The target was 4-nitrobenzoate reductase from Actinomycetes.

Target sequence: MSSTAPEDVARPLLALPAIEAFDAIVRGRRSVRSYADVQVPRRTVRDVLELAARAPSNSNVQPWHTYVLTGRHKRALTDSVLRYYDTIGRTVREFDYQPGPDGWEEPYKERRESFGEGLYGRALGLSLADVDDREFYHRRNYDFFAAPVGLIVTVARNPRLSALIDAGAYIQTILLSARSRGLSTCAQASFLDFHPAVRECLAIPTHRTIVCGISLGYEDAQHPIASNATTREPVDRHVTFLWDDDD

Starting minibinder sequence: DFEEILKILIKGLKHNYEIYKAEGNIKLLAENIKYTKRLIRMAKKAGLKKIIKMLKKELKKYKKAKAEAEAAQ

Structure prediction before any mutation:
Amino acid sequence: MSSTAPEDVARPLLALPAIEAFDAIVRGRRSVRSYADVQVPRRTVRDVLELAARAPSNSNVQPWHTYVLTGRHKRALTDSVLRYYDTIGRTVREFDYQPGPDGWEEPYKERRESFGEGLYGRALGLSLADVDDREFYHRRNYDFFAAPVGLIVTVARNPRLSALIDAGAYIQTILLSARSRGLSTCAQASFLDFHPAVRECLAIPTHRTIVCGISLGYEDAQHPIASNATTREPVDRHVTFLWDDDD
Amino acid sequence: DFEEILKILIKGLKHNYEIYKAEGNIKLLAENIKYTKRLIRMAKKAGLKKIIKMLKKELKKYKKAKAEAEAAQ
Repeated sequence: MSSTAPEDVARPLLALPAIEAFDAIVRGRRSVRSYADVQVPRRTVRDVLELAARAPSNSNVQPWHTYVLTGRHKRALTDSVLRYYDTIGRTVREFDYQPGPDGWEEPYKERRESFGEGLYGRALGLSLADVDDREFYHRRNYDFFAAPVGLIVTVARNPRLSALIDAGAYIQTILLSARSRGLSTCAQASFLDFHPAVRECLAIPTHRTIVCGISLGYEDAQHPIASNATTREPVDRHVTFLWDDDD
Repeated sequence: DFEEILKILIKGLKHNYEIYKAEGNIKLLAENIKYTKRLIRMAKKAGLKKIIKMLKKELKKYKKAKAEAEAAQ
């Protein structure tokens, strides 16, 4: 009897080399903050975003809208935001994104501090007292860390909370899609502090909420900030198995 | 141009106020008030009398809205 047996139902959807390739893409995706001066073809960016549109959304409403910037358009956005950064500083955000500095609770407070220590301390050699140098490196956010492509991701203001959840899935799909094509990325919440400048520069309509920026390009692995690495908690710290064991 | 920046930031405050009106997030309104006060201080240092007037009008509006929301609690 030729096999369409029950074990065929349990087979992986992908051959083992494809599973290993996908795992490598996921493990290799990092927030990259230094980019080589190498252009990315428009078709490659289009392909990344076409694949990212496969992201799930609540009721398939696909609430995202992405602005893609290169060349003079990217420079115009950078120049606009930096005028605010260098004069007025950060603005009030358009939604309740994070607690204030004193409102962080454990274990997230310690993890946030550990991240800052890794990025500014270990990778860049800066202490907490090096305020101007820390601001210098933070300022690089608004030039998309010199990446040739900058994205501004927005979602529909209505439905508000589910659209923000959908944005997370969409953004991660962009990051993985780019990684699979040899590109590097960084999702950047820093643009939230300057939403009036971003909105004015890009003529973003008021029914769209600005969610993040994304730098996109090829990594410059020689920059000291490239040594920044983040760790992950063991799976048992965030997974509870309610599992029927075999008898 | 700092005056132009402040005009765009006033648009941003109004945008956040419309979000407050639509969603009822009193934290956003409280942050709007705090930021408006900061912009008034900066506009005073720059001698921008017309901008100060605009910001004070917005501040009064936001404070009134916050007081009304708290009274309704």

All structures and binding effects here were computed rather than measured.

The first step replaced L with A at position 9, in the binder's first helix, where leucine had rested against target Y84, I88, T91 and P196. Assessed against the target, the variant showed a large predicted gain in affinity and became the working design. Alanine kept only Y84, but binder I5 reached target T87 and I88, and binder L6 reached I88. Leucine's bulk had probably kept its neighbours from settling.

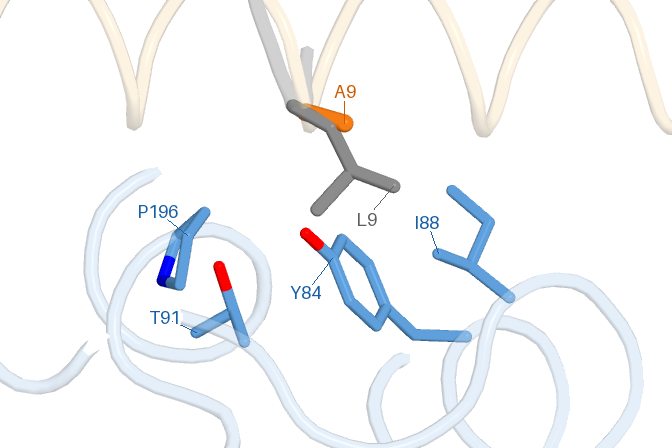
L to A at position 9, with the old side chain gray, the new one orange, and target Y84, I88, T91 and P196 blue. Here and below, any dashes link polar atoms that lie close in one sampled model; only those that persist from model to model count as bonds in the text.

Next came Y to L at position 35, in the second helix, where tyrosine had touched target I88, T91 and V92. The computed effect on binding was positive, and the replacement was kept. Leucine held T91 and V92, while target I88 gained binder A9 and lost binder L6. A smaller nonpolar group apparently fitted this loop better.

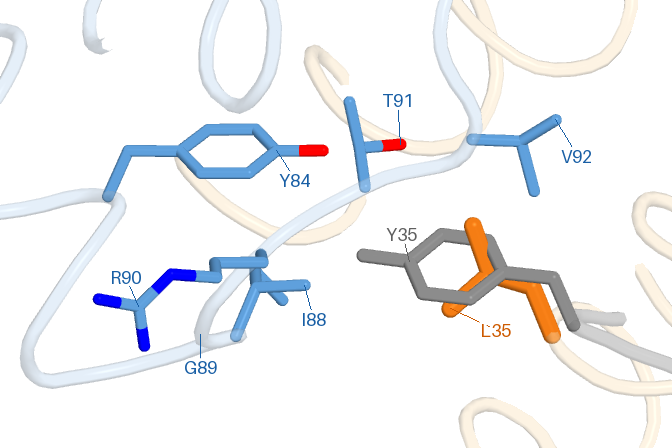
Y to L at position 35, beside target I88, T91 and V92.

L to Y at position 28 altered a second-helix residue that had only grazed target V92, R93 and E94. Relative to the working design, the predicted outcome was a loss. Tyrosine hydrogen-bonded to the E94 backbone, but binder L35 left target T91 and V92, suggesting that the ring disturbed nearby packing.

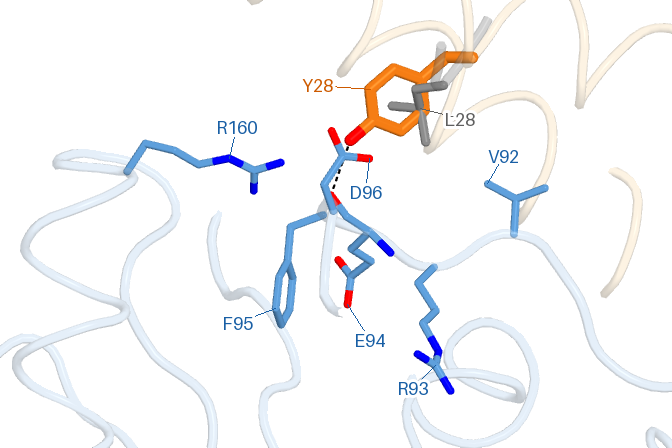
L to Y at position 28, beside target V92, R93 and E94.

I to S at position 8 replaced a first-helix side chain lying against target Y84, P196 and E200. Checked in silico, it looked like a large downgrade. Serine hydrogen-bonded to E200 but gave up the packing, and a polar contact probably could not repay the lost hydrophobic burial.

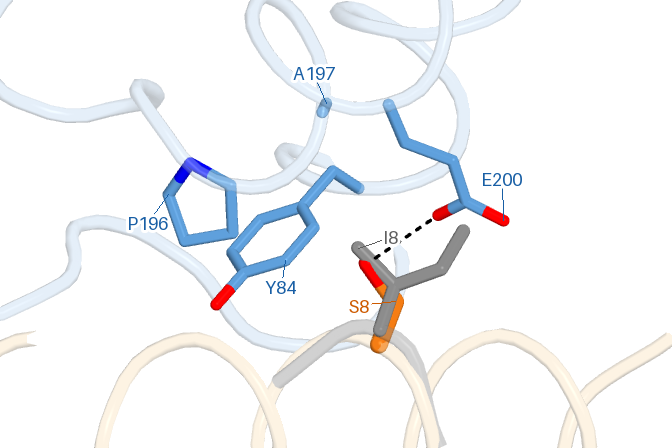
I to S at position 8, beside target Y84, P196 and E200.

One step paired E to Y at position 23 with R to K at position 38. The glutamate had formed a salt bridge with target R160, and the arginine a hydrogen bond to the backbone of target I88. According to the prediction, the pair made the binder worse at holding the target. Lysine kept the backbone bond, while tyrosine lay against target R157 and R160 and bonded to the R157 backbone. The missing salt bridge was a plausible cause, though neither replacement was tested alone.

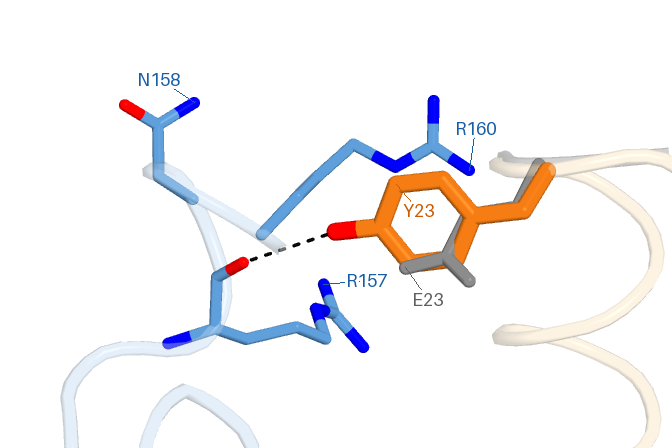
E to Y at position 23, beside target R157 and R160.

I to F at position 8 again changed the residue facing target Y84, P196 and E200. The modelled binding outlook was likely negative. Phenylalanine retained Y84 and E200 but missed P196, suggesting that this site depended on shape as well as hydrophobicity.

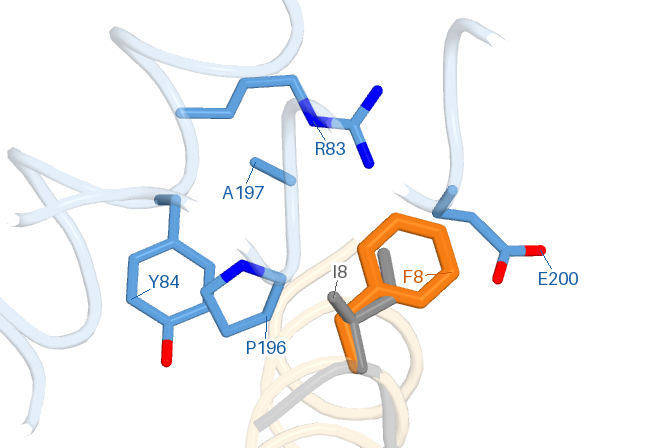
I to F at position 8, beside target Y84, P196 and E200.

The next step combined I to F at position 8, on that same patch, with K to H at position 11, where lysine had formed a salt bridge with target E200. Against the target, this variant showed a large predicted loss in affinity. Phenylalanine again missed target P196, histidine touched and hydrogen-bonded to E200, and binder L35 lost target T91. Since phenylalanine alone had cost less, histidine seemed to add a penalty in this setting.

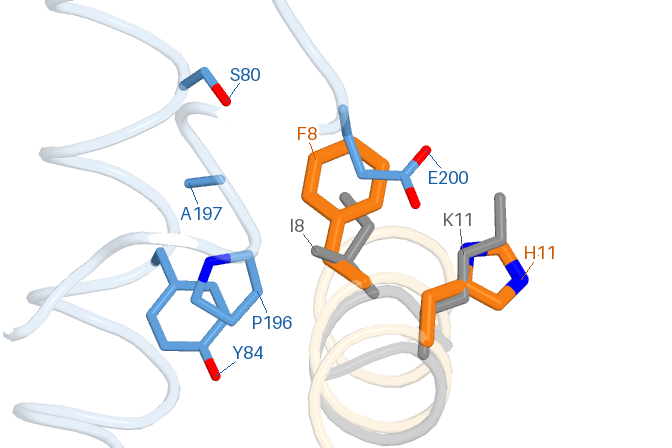
I to F at position 8 and K to H at position 11, beside target Y84, P196 and E200.

Y to F at position 20 came with K to A at position 21, both first-helix sites without a stable target contact. The predicted effect on binding was positive, and both entered the working design. Phenylalanine settled against target V92 and E94, while alanine stayed out of contact. Binder N16 gained a hydrogen bond to target H195, and binder K27 a salt bridge to target D96. Dropping the hydroxyl may have let the ring approach the loop, but the credit belonged to the pair.

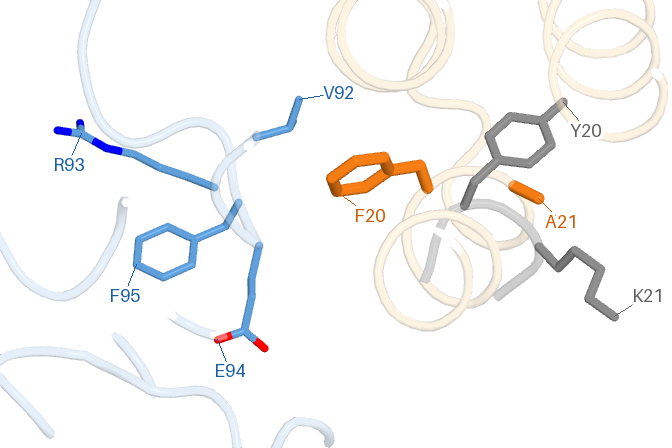
Y to F at position 20 and K to A at position 21, with target V92 and E94.

A to G at position 9 removed a methyl group that had touched target Y84 and I88. Compared with the working design, the computed outcome was a loss. Glycine scarcely reached either residue, and it also tends to destabilize helices. Alanine thus seemed to fill a space too tight for leucine.

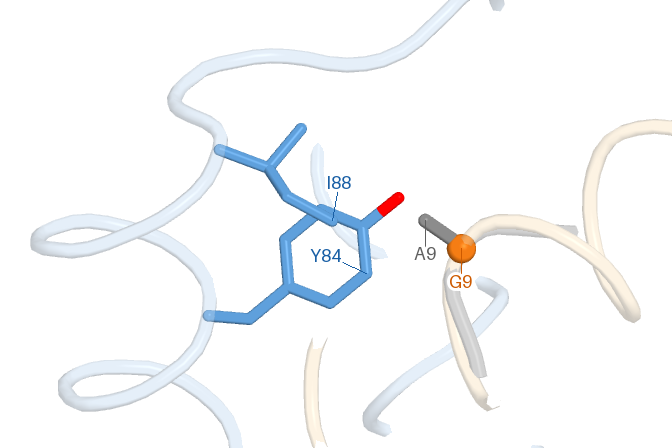
A to G at position 9, beside target Y84 and I88.

L to M at position 28 changed a leucine that by then rested on target F95 and D96. In silico it looked like a wash, and leucine stayed. Methionine met the same residues, presumably because its size and nonpolar character were similar.

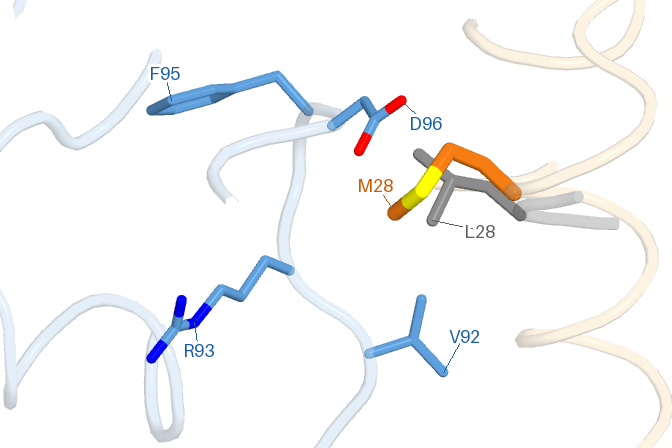
L to M at position 28, beside target F95 and D96.

L to R at position 6 was paired with N to S at position 16, both in the first helix. Leucine had only brushed target I88, whereas asparagine had hydrogen-bonded to target H195 and the V92 backbone. The prediction was that the pair made the binder far worse at holding the target. Arginine found no lasting partner, and serine lost those bonds. Serine was probably too short, although arginine may have contributed.

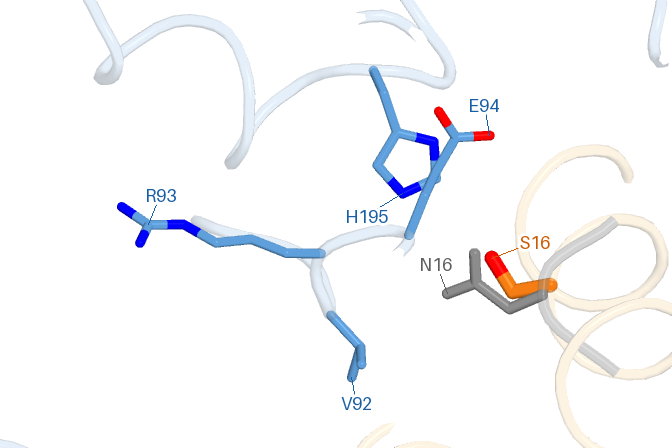
N to S at position 16, beside target V92 and H195.

I to L at position 5 altered a first-helix residue seated against target R83, Y84, T87 and I88. The predicted binding outlook was likely neutral, so isoleucine remained. Leucine covered the same stretch of target helix, which apparently accepted either branching pattern.

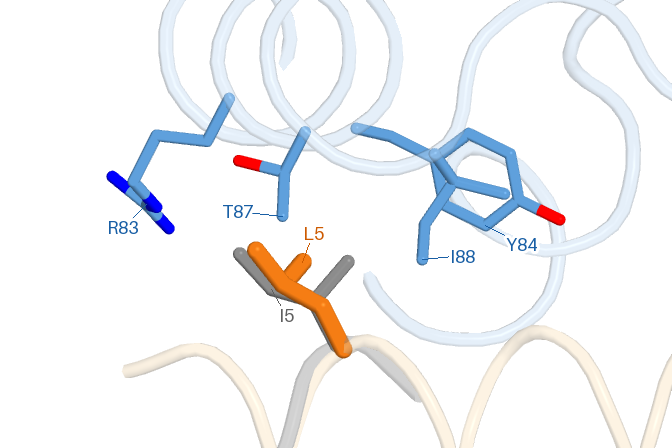
I to L at position 5, beside target R83, Y84, T87 and I88.

Another step joined H to F at position 15 with L to Y at position 28. Histidine had hydrogen-bonded to target E94 and R199 and touched T206, while leucine had contacted target F95 and D96. Evaluated against the target, the variant showed a large computed loss in affinity. Phenylalanine touched histidine's partners and target R157 but made no hydrogen bonds. Tyrosine added target V92 and a bond to the F95 backbone, while binder L35 lost V92. Both the lost polar bonds and crowding by tyrosine may have mattered.

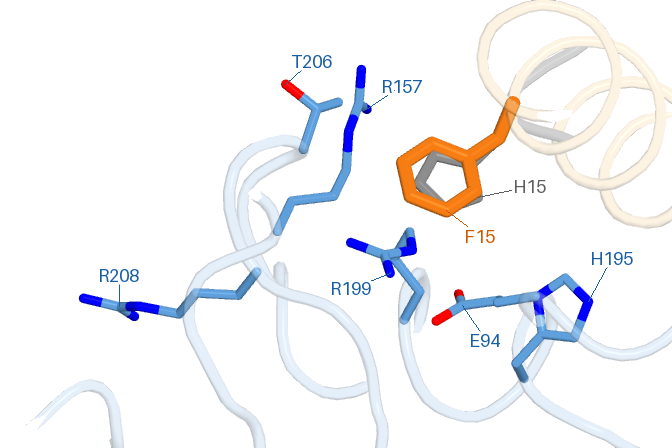
H to F at position 15, beside target E94, R157, R199 and T206.

G to V at position 12 accompanied R to F at position 38. Glycine had lain just within reach of target H195 and P196, and arginine had bonded to the backbone of target I88. The modelled effect on binding was strongly negative. Valine pressed on target Y84, I88 and P196, phenylalanine had no consistent contact, and the binder shifted, drawing its I5 away from target R83 and Y84. Valine may have acted as a wedge, though its effect could not be separated from losing arginine.

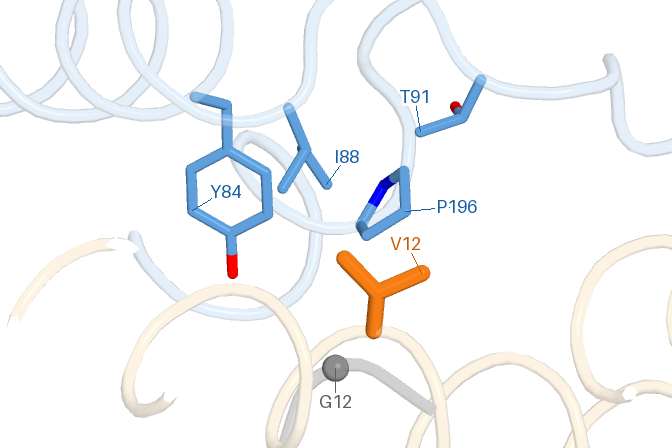
G to V at position 12, with the old binder laid onto the new pose, beside target Y84, I88 and P196.

N to M at position 32 was combined with L to Y at position 35, both in the second helix. Asparagine had skimmed target V92, and leucine had rested on target T91 and V92. With the working design as the reference, the predicted outcome was a loss. Methionine reached V92 and tyrosine hydrogen-bonded to target Y84 and T91, but binder A9, N16 and F20 lost target I88, H195 and V92, respectively. The added bulk probably displaced useful contacts, consistent with the earlier preference for leucine.

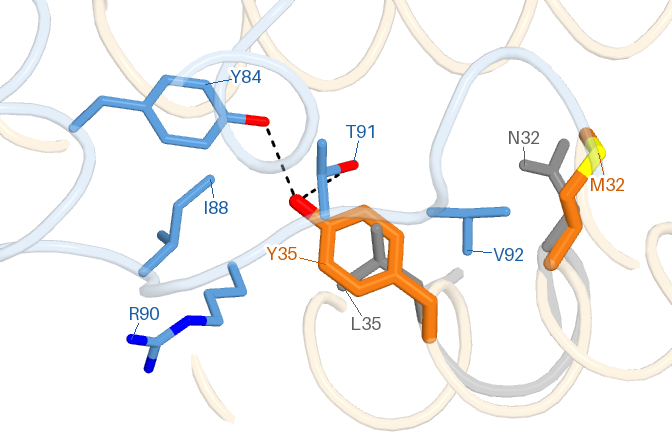
N to M at position 32 and L to Y at position 35, beside target Y84, T91 and V92.

N to E at position 16 replaced the amide bonded to target H195 and the V92 backbone. Checked computationally, it looked like a downgrade. Glutamate bonded to target T91 and H195 and still touched V92, but lost the backbone bond. The site seemed to prefer a neutral group of asparagine's length that could donate hydrogen bonds.

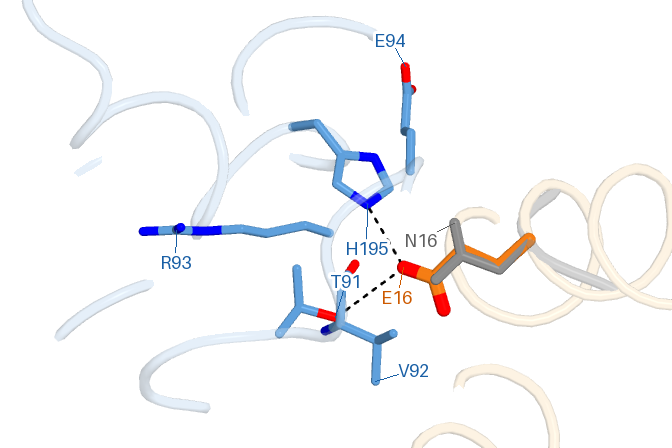
N to E at position 16, beside target T91, V92 and H195.

K to L at position 11 replaced the lysine paired with target E200. According to the prediction, the binder was no better or worse at holding the target, and lysine stayed. Leucine hardly reached E200, so the salt bridge probably contributed little. The contacts at this position therefore did not explain histidine's earlier apparent penalty.

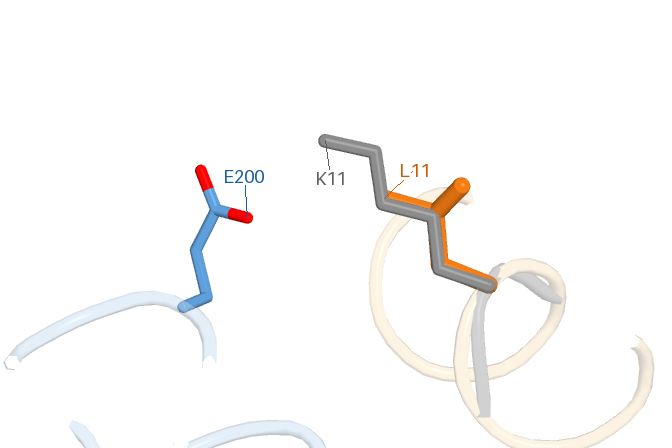
K to L at position 11, beside target E200.

The best design overall carried L to A at position 9, Y to F at position 20, K to A at position 21 and Y to L at position 35. It was predicted to bind far better than the start, with a confidently modelled interface.

Final sequence: DFEEILKIAIKGLKHNYEIFAAEGNIKLLAENIKLTKRLIRMAKKAGLKKIIKMLKKELKKYKKAKAEAEAAQ

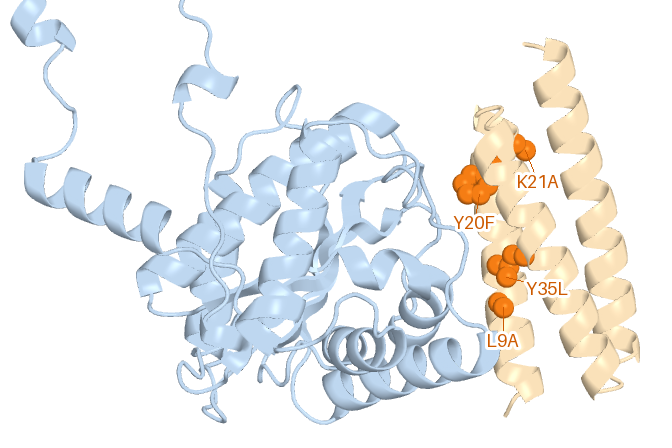
The final complex, with the target pale blue, the binder pale orange and the side chains that differ from the start as orange spheres.

Against the target's helical patch of Y84, T87, I88 and P196, the predictions favored closely fitted aliphatic groups on the binder: isoleucine or leucine at position 5, isoleucine at 8 and alanine at 9. Along the target loop from T91 to D96, they favored leucine at binder position 35, leucine or methionine at 28, and phenylalanine at 20, tested only with alanine at 21. Asparagine was preferred at 16, linking target V92 and H195. Binder G12, H15, E23 and R38 also seemed worth keeping, the first for its small size and the rest for their polar contacts, although that evidence came only from paired replacements. The charge at position 11 appeared dispensable.

The predictions disfavored serine or phenylalanine at binder position 8, leucine or glycine at 9, glutamate at 16 and tyrosine at 28 or 35. On this target, a new hydrogen bond did not appear to repay the loss of well-fitted packing.